# Nanobody mutations at the surface of a PncC family amidohydrolase

An arginine projects from a helix at the centre of this site on a PncC family amidohydrolase, offering a binder a positive charge, hydrogen bond donors and an aliphatic stem to pack against. All structures and binding outcomes described here are computed predictions, not experimental findings.

Target sequence: MEWLKEISRYLIDRRLKLASAESCTAGLIVSELASIPGSGQALDCGLVVYSPEAKNRYLAVSYETIERYGLTCEATSREMALGALDNNDADVAIANTGIAGPDSHEGIPVGTVCFAWAFRHEGKKYLYSETRRFSGDRNEVRLAAAHHALARLVPLHRGVLEGKAPPL

Starting nanobody (VHH) sequence: EVQLVESGGGLVQAGGSLRLSCVASGISSMSNYLAWYRQPPGNERDWVATISGGNKYYADSVKGRFTVSRDNAKNTLYLQMNSLEPEDTATYYCWDFILEIWGQGTLVTVSS

A model of the two together, with the target as the first chain:
Amino acid sequence: MEWLKEISRYLIDRRLKLASAESCTAGLIVSELASIPGSGQALDCGLVVYSPEAKNRYLAVSYETIERYGLTCEATSREMALGALDNNDADVAIANTGIAGPDSHEGIPVGTVCFAWAFRHEGKKYLYSETRRFSGDRNEVRLAAAHHALARLVPLHRGVLEGKAPPL
Amino acid sequence: EVQLVESGGGLVQAGGSLRLSCVASGISSMSNYLAWYRQPPGNERDWVATISGGNKYYADSVKGRFTVSRDNAKNTLYLQMNSLEPEDTATYYCWDFILEIWGQGTLVTVSS
């Protein structure tokens, strides 16, 4: 996986630590990056949080956000990413929540995954989020989502360095 | 429906002060990641200030004159604006980074 090696090198060269907050990918973000020898230098932790209670307990995701907007929404993913960043010494946090299938939930199409990326840079935080829909069965969706989350990391971090968004 | 509602705008003489407020309705608490933006007449929205987890950040143009704060008990975000200048004339909006919702805005006009 040449592109995973490039992400690992990017993080190590810049002394960046990654944390993940994962629902439907269930640890695949960390697992895929960890497959690269030496990547442990760039890993802080992976948090797998399925239930609303776990999201609240470990990531400080608001029950009101979940009740008002649901589990699969960018607001929940944004809180998950910020929680992962705030509760660790990580410089990068990747979060997702989604509907991998086979059943839909809350009227949200199967294959829908909401993502967030949070970055710490020069004492400030930066946040991005997006929603994607992936094809395939449950495990194809989960793997595609994990790869997408990792593939977006370097371009988004470069955007932080270029000053393209206000801090949080 | 969740809404953010700004208030406290108005007409003020240059050098004066105003305090803007923003409250949420339809939700019991705003997130921990809030900001003020402003839109000068005929221009795009500009970031003014952020408050997040006890940290405060300001645009260079308002640093030293504006203070962002929040009162969690009242579920209210504030912007204290001192030493106002005509260039501060704008519609001011509050923003919640988690919910990605805007308020409807409150107009501040600073006369010379």

Numbering runs sequentially along each chain and follows no antibody scheme. In the starting complex, the binder's CDR3 loop meets that arginine, target Arg78. CDR1 reaches target Glu64, Leu82 and Asp86, while CDR2 lies against target Lys124 and the tail ending in Pro167 and Leu168. Each round mutates the incumbent, the best design so far, and is compared with it.

## CDR3 at the central helix, and the flanking loops

Round 1 combines Y33V and I98F. Binder Tyr33 rests on target Leu82 and Leu168 and hydrogen bonds to Asp86 and Lys125. Binder Ile98 fits against target Ala75, Arg78 and Glu79, with a backbone hydrogen bond to Arg78. The variant is far inferior by the score and has no reliable pose. Valine cannot make tyrosine's hydrogen bonds, and phenylalanine may crowd the helix, but the two effects cannot be separated.

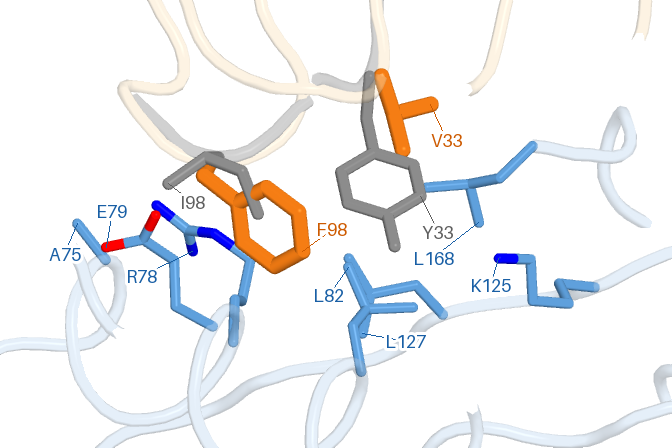
Y33V and I98F are overlaid on the earlier pose near target Ala75, Arg78 and Leu82, with old side chains gray, new ones orange and target residues blue. Each close-up shows one of several predicted models, with close polar atoms joined by dashes; the discussion ignores those that don't recur across predictions.

Round 2 introduces N32D, F97Y and L99R. In CDR1, Asn32 has no lasting target contact. In CDR3, Phe97 touches target Leu168 and bonds through its backbone to Arg78, while Leu99 lies on target Tyr69. By the score, the result is inferior. Binder Asp32 gains a salt bridge to target Arg78, but binder Tyr97 only grazes the tail, Arg99 finds no steady partner, and Tyr57 loses its bond to target Gly123. These losses apparently outweigh the new charge pair.

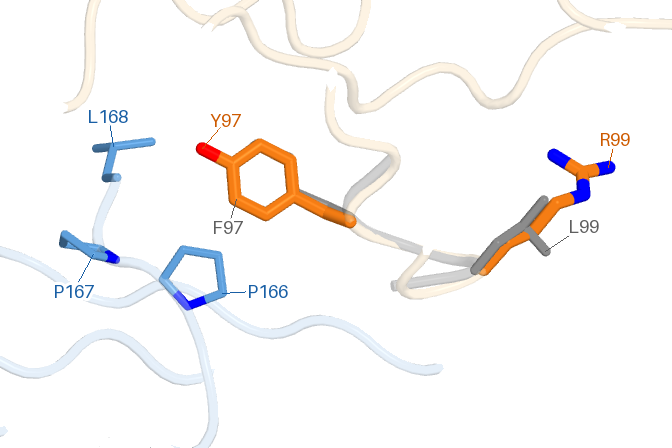
F97Y and L99R are shown with target Pro166, Pro167 and Leu168, the old binder overlaid on the new pose.

Round 3 makes S52T, F97G and I98V. Ser52 in CDR2 hydrogen bonds to the backbone of target Leu168, while binder Phe97 and Ile98 contact the tail and central helix. The score places this variant far below the incumbent, and no dependable complex emerges. Shrinking two adjacent CDR3 side chains plausibly removes packing, and glycine may loosen the loop.

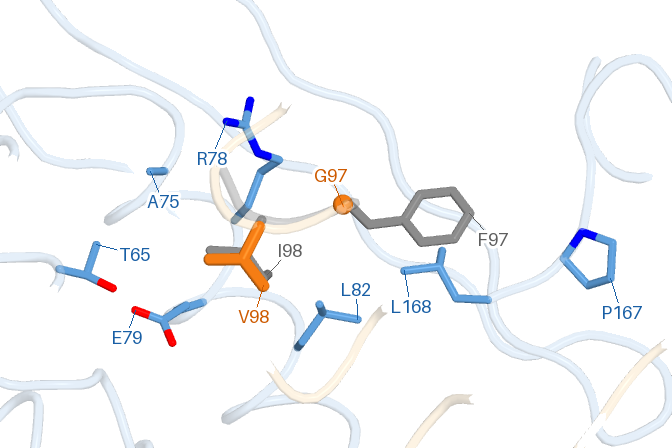
F97G and I98V are overlaid on the earlier pose beside target Ala75, Arg78 and Leu168.

Round 4 pairs S52R with Y57N in CDR2. Binder Ser52 bonds to the target's tail, and binder Tyr57 lies against target Lys124, Pro167 and Leu168 while bonding to the Gly123 backbone. This pair is far inferior by the score. Its placement is uncertain, so contacts offer no explanation, though a long arginine may fit poorly where serine sits.

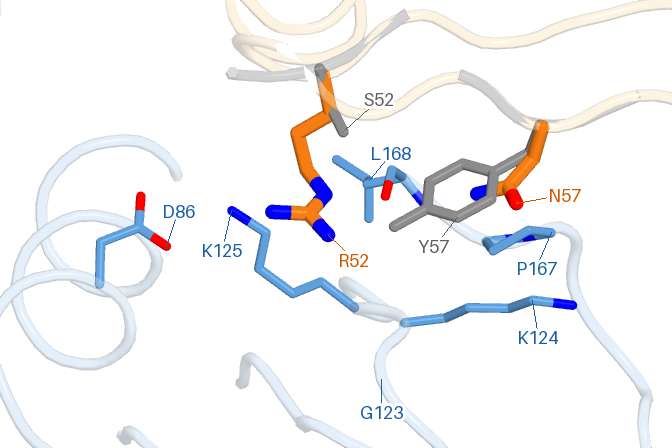
S52R and Y57N are overlaid on the earlier pose near target Lys124, Lys125 and Leu168.

In round 5, F97M and I98Q replace the two CDR3 residues whose backbones bond to target Arg78. The outcome is far inferior by the score, with no trustworthy pose. Flexible side chains may support this stretch of loop less well than an aromatic ring and a branched hydrophobic group.

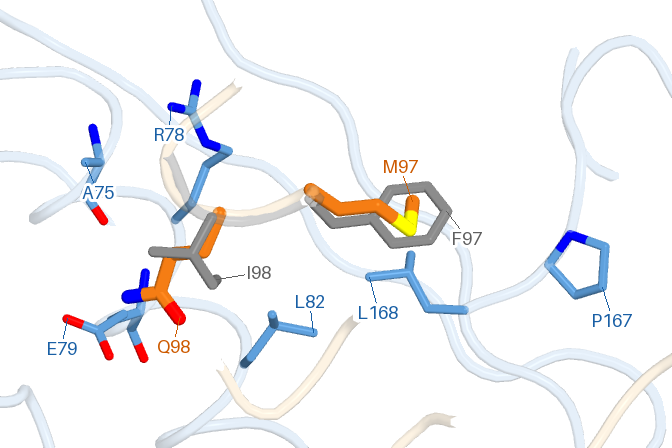
F97M and I98Q are overlaid on the earlier pose beside target Arg78, Glu79 and Leu168.

Round 6 applies I27G and I98R. Ile27 in CDR1 touches target Glu64, and binder Ile98 sits on the central helix. The variant scores as far inferior, leaving the starting design as the incumbent. No pose is secure, but an arginine beside target Arg78 could bring crowding and repulsion, while glycine gives up side-chain packing in CDR1.

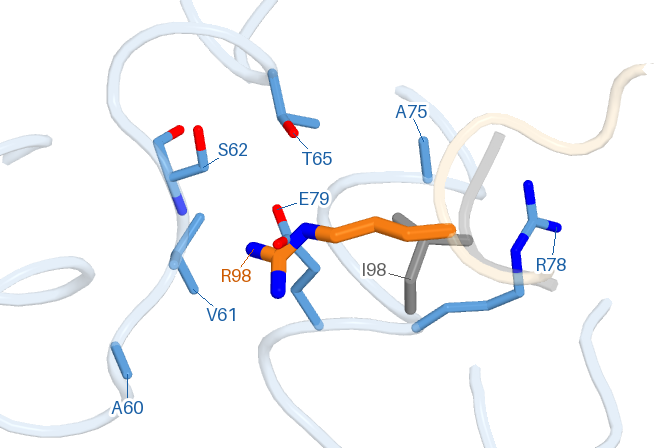
I98R is overlaid on the earlier pose among target Thr65, Ala75, Arg78 and Glu79.

## The target's tail and the Glu64 to Tyr69 helix

Round 7 combines S29K and Y57N. The backbone of Ser29 in CDR1 bonds to target Glu64, while binder Tyr57 spans target Gly123, Lys124 and the tail. This design is superior by the score, and both mutations carry forward. Binder Lys29 only brushes target Glu64. Binder Asn57 keeps the packing on target Lys124 and Pro167 and bonds to the backbone of Leu168 instead of Gly123. That bond may help, although neither mutation is isolated. Because Y57N is tolerated here, S52R becomes the likelier liability in round 4.

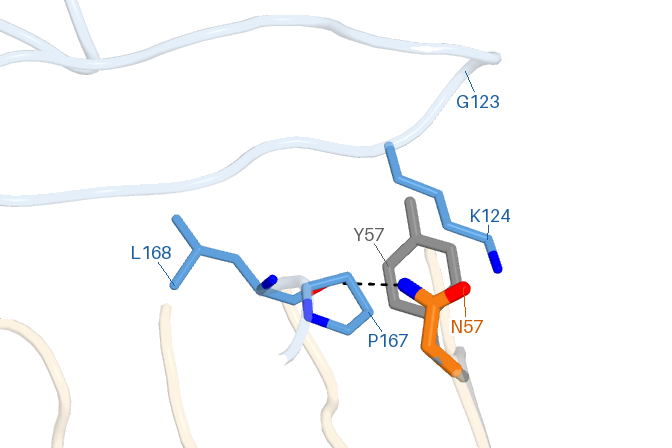
Y57N is shown with target Gly123, Lys124, Pro167 and Leu168.

Round 8 makes the single mutation L99Y, at the CDR3 leucine that touches target Tyr69. Superior by the score, the variant becomes the incumbent. Binder Tyr99 contacts target Thr65, Tyr69 and Ala75 and hydrogen bonds to Thr65, suggesting that a ring with a polar tip suits this partly polar surface. Binder framework residue Val2 also gains contact with target Arg68, although CDR1 gives up some contacts with Glu64 and Arg68.

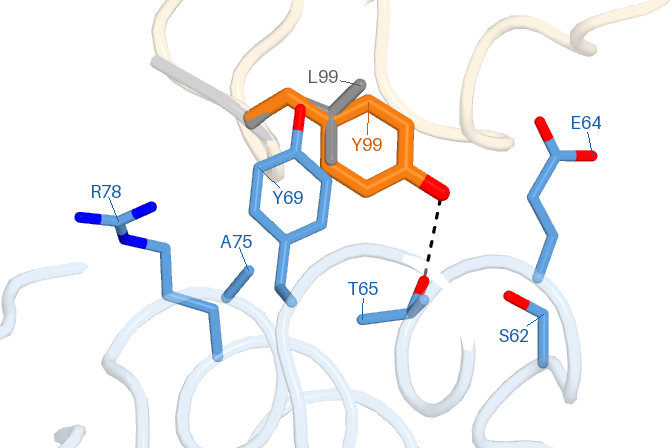
L99Y is shown with target Thr65, Tyr69 and Ala75.

Round 9 tests Y99R, replacing the tyrosine that now meets target Thr65, Tyr69 and Ala75. Arginine is inferior by the score, so tyrosine stays. Binder Arg99 retains only the contact with target Tyr69. The CDR1 contacts lost in round 8 return, which suggests that they are worth less than the tyrosine's packing and hydrogen bond.

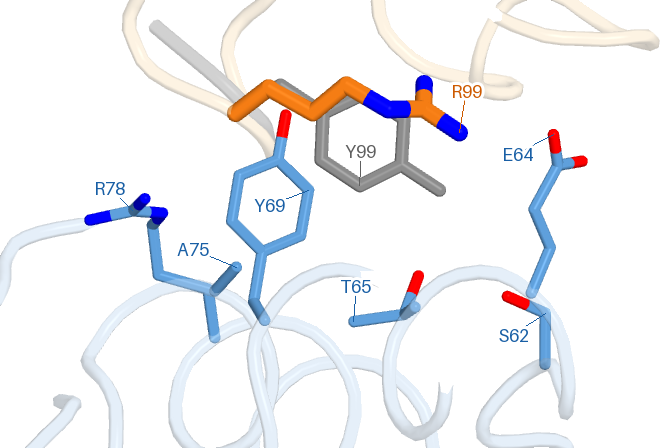
Y99R appears beside target Thr65, Tyr69 and Ala75.

Round 10 brings together S28A, Y33L and Y99D. In the incumbent, binder Ser28 bonds to target Arg68, binder Tyr33 engages target Leu82 and Asp86, and binder Tyr99 covers the patch around target Thr65. The combination proves far inferior by the score and cannot be placed reliably. Each mutation removes a hydroxyl group and two remove rings, so several losses probably add up.

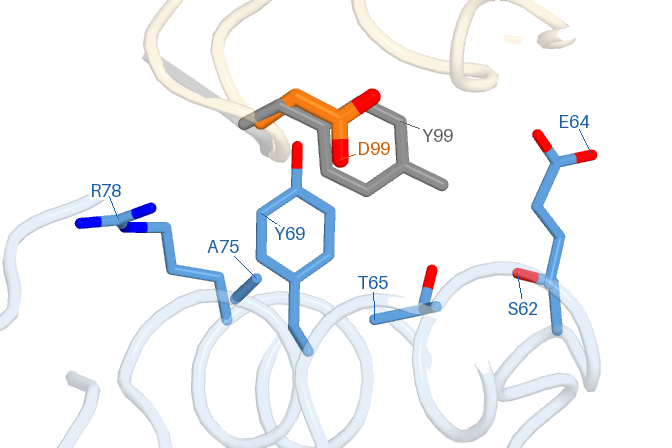
Y99D is overlaid on the earlier pose near target Glu64, Thr65 and Tyr69.

## CDR2 and CDR3 around target Lys124 and Arg78

Round 11 introduces N57R, F97Y and E100Q. Binder Asn57 contacts target Lys124 and the tail, binder Phe97 touches target Leu168, and Glu100 in CDR3 forms a salt bridge with target Arg78. By the score this variant is far superior, and all three mutations are kept.

Binder Arg57 preserves the asparagine's contacts, including the bond to the target Leu168 backbone, despite the like charge of target Lys124. Binder Tyr97 rests on target Leu168, and binder Gln100 stays against target Arg78 without the salt bridge. CDR1 regains contacts with target Glu64 and Arg68, while binder Trp47 and Thr50 lose contacts with the tail prolines. Better seating of CDR1 may contribute, but the contacts neither explain so large a gain nor single out one mutation.

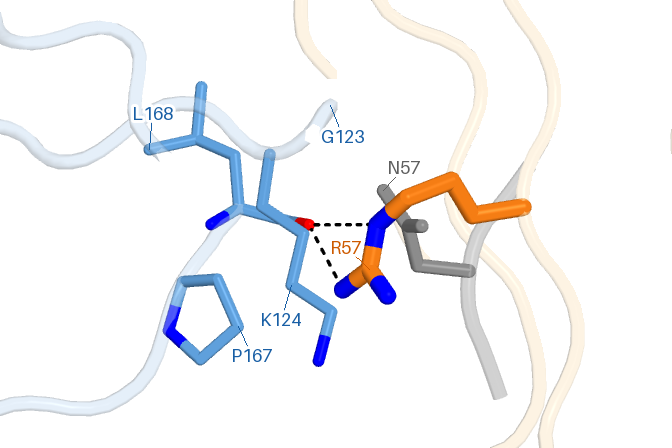
N57R is shown with target Gly123, Lys124, Pro167 and Leu168.

Round 12 makes I98M and Y99N. Binder Ile98 still lies on target Ala75, Arg78 and Glu79, and binder Tyr99 on target Thr65 and Tyr69. The pair is far inferior by the score, and its pose is unresolved. Losing both the branched side chain and the ring probably spoils the fit of CDR3 to the two helices.

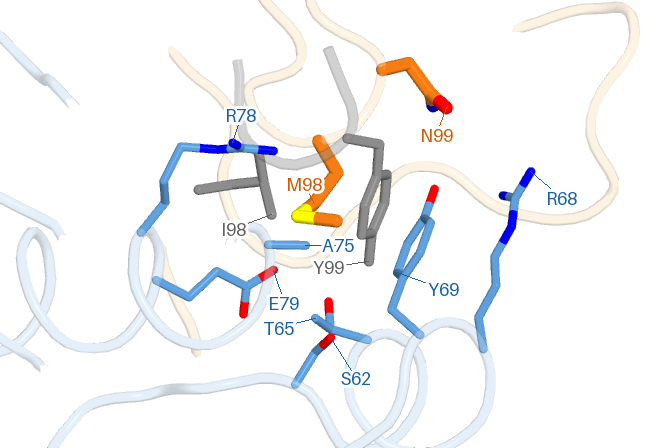
I98M and Y99N appear with target Thr65, Tyr69, Ala75 and Arg78.

Round 13 applies R57T alone, replacing the arginine that lies along target Lys124 and Pro167 and bonds to Leu168. Threonine is far inferior by the score. It touches target Gly123 and bonds to that backbone instead, and the binder shifts. Binder Gly26 and Ile27 lose contacts, while Lys29, Trp47 and Ser52 gain others. Releasing the tail seems to cost more than the new arrangement returns.

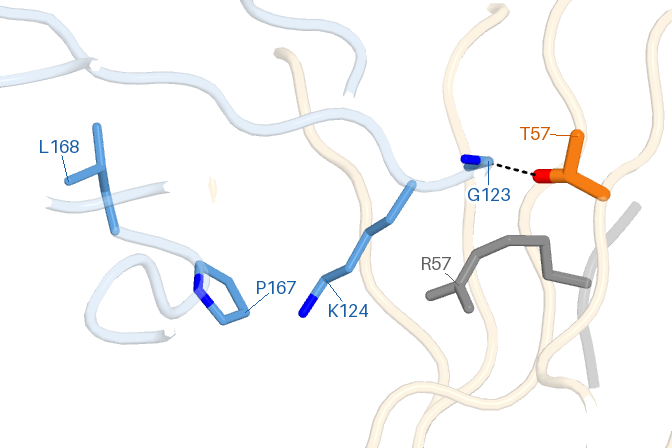
R57T appears beside target Gly123, Lys124, Pro167 and Leu168.

Round 14 combines G26R, I98T and Y99V. The backbone of Gly26 in CDR1 bonds to target Arg68, while binder Ile98 and Tyr99 cover the two helices. The score rates the variant far inferior, and no convincing pose results. Smaller CDR3 side chains may leave gaps, and the new arginine may repel target Arg68.

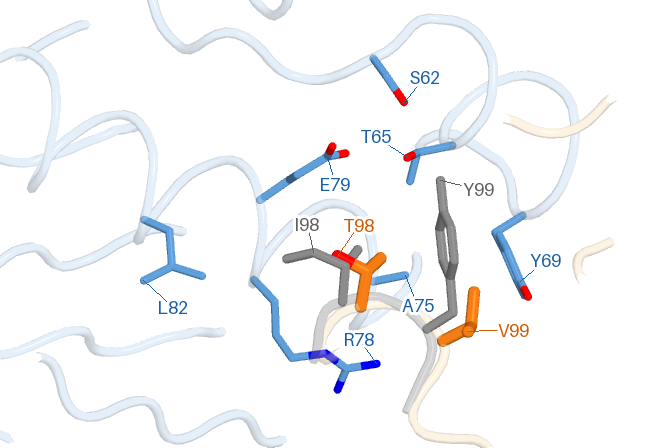
I98T and Y99V are overlaid on the earlier pose near target Thr65, Tyr69 and Arg78.

In round 15, R57Y puts the original tyrosine in place of the arginine that contacts target Lys124, Pro167 and Leu168. The reversion is far inferior by the score. Binder Tyr57 touches target Lys124 and bonds to the Gly123 backbone but leaves the tail. Added contacts, from binder Trp47 to target Pro167 and from the binder Tyr97 backbone to target Arg78, do not compensate. As with threonine, losing this position's hold on the tail is a likely cause.

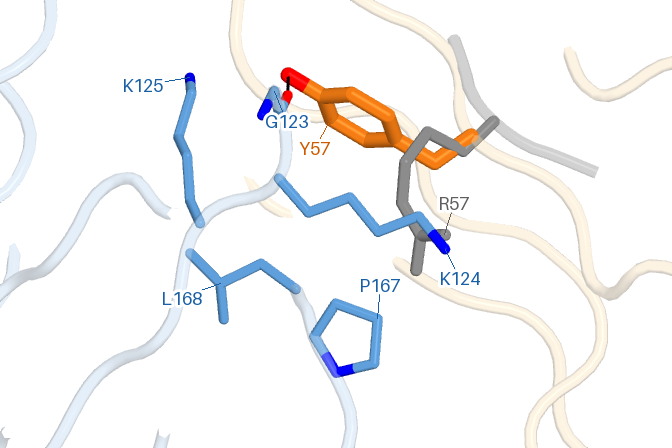
R57Y is shown with target Gly123, Lys124, Pro167 and Leu168.

## The whole interface

The best design is that of round 11, which carries S29K, Y57R, F97Y, L99Y and E100Q. It is far superior to the start by the score, and its interface is predicted with confidence.

Final sequence: EVQLVESGGGLVQAGGSLRLSCVASGISKMSNYLAWYRQPPGNERDWVATISGGNKRYADSVKGRFTVSRDNAKNTLYLQMNSLEPEDTATYYCWDYIYQIWGQGTLVTVSS

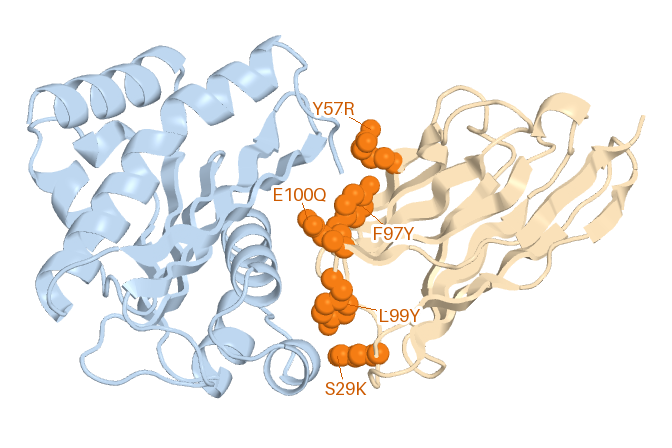
The final complex is shown with the target pale blue, the binder pale orange and side chains that differ from the start as orange spheres.

The predictions most clearly favor tyrosine at binder position 99, covering target Thr65 and Tyr69, and arginine at position 57, reaching the target Leu168 backbone. Single mutations support both: leucine and arginine fare worse at 99, and threonine and tyrosine far worse at 57.

They also appear to favor the branched, hydrophobic Ile98 against the central helix, Tyr33 between target Leu82 and Asp86, and a small serine at 52. Every variant altering these binder residues loses a reliable pose, though always alongside other mutations. An aromatic residue at 97 beside target Leu168, a neutral glutamine at 100, and a lysine at 29, which forms a salt bridge with target Glu64 in the final model, all fit without being individually established.

The predictions argue against stripping rings and hydroxyl groups from the contact positions, and against choosing residues by charge alone. The favored design gives up a salt bridge to target Arg78 and accepts a like charge beside target Lys124, while keeping its packing and hydrogen bonds on both helices and the tail.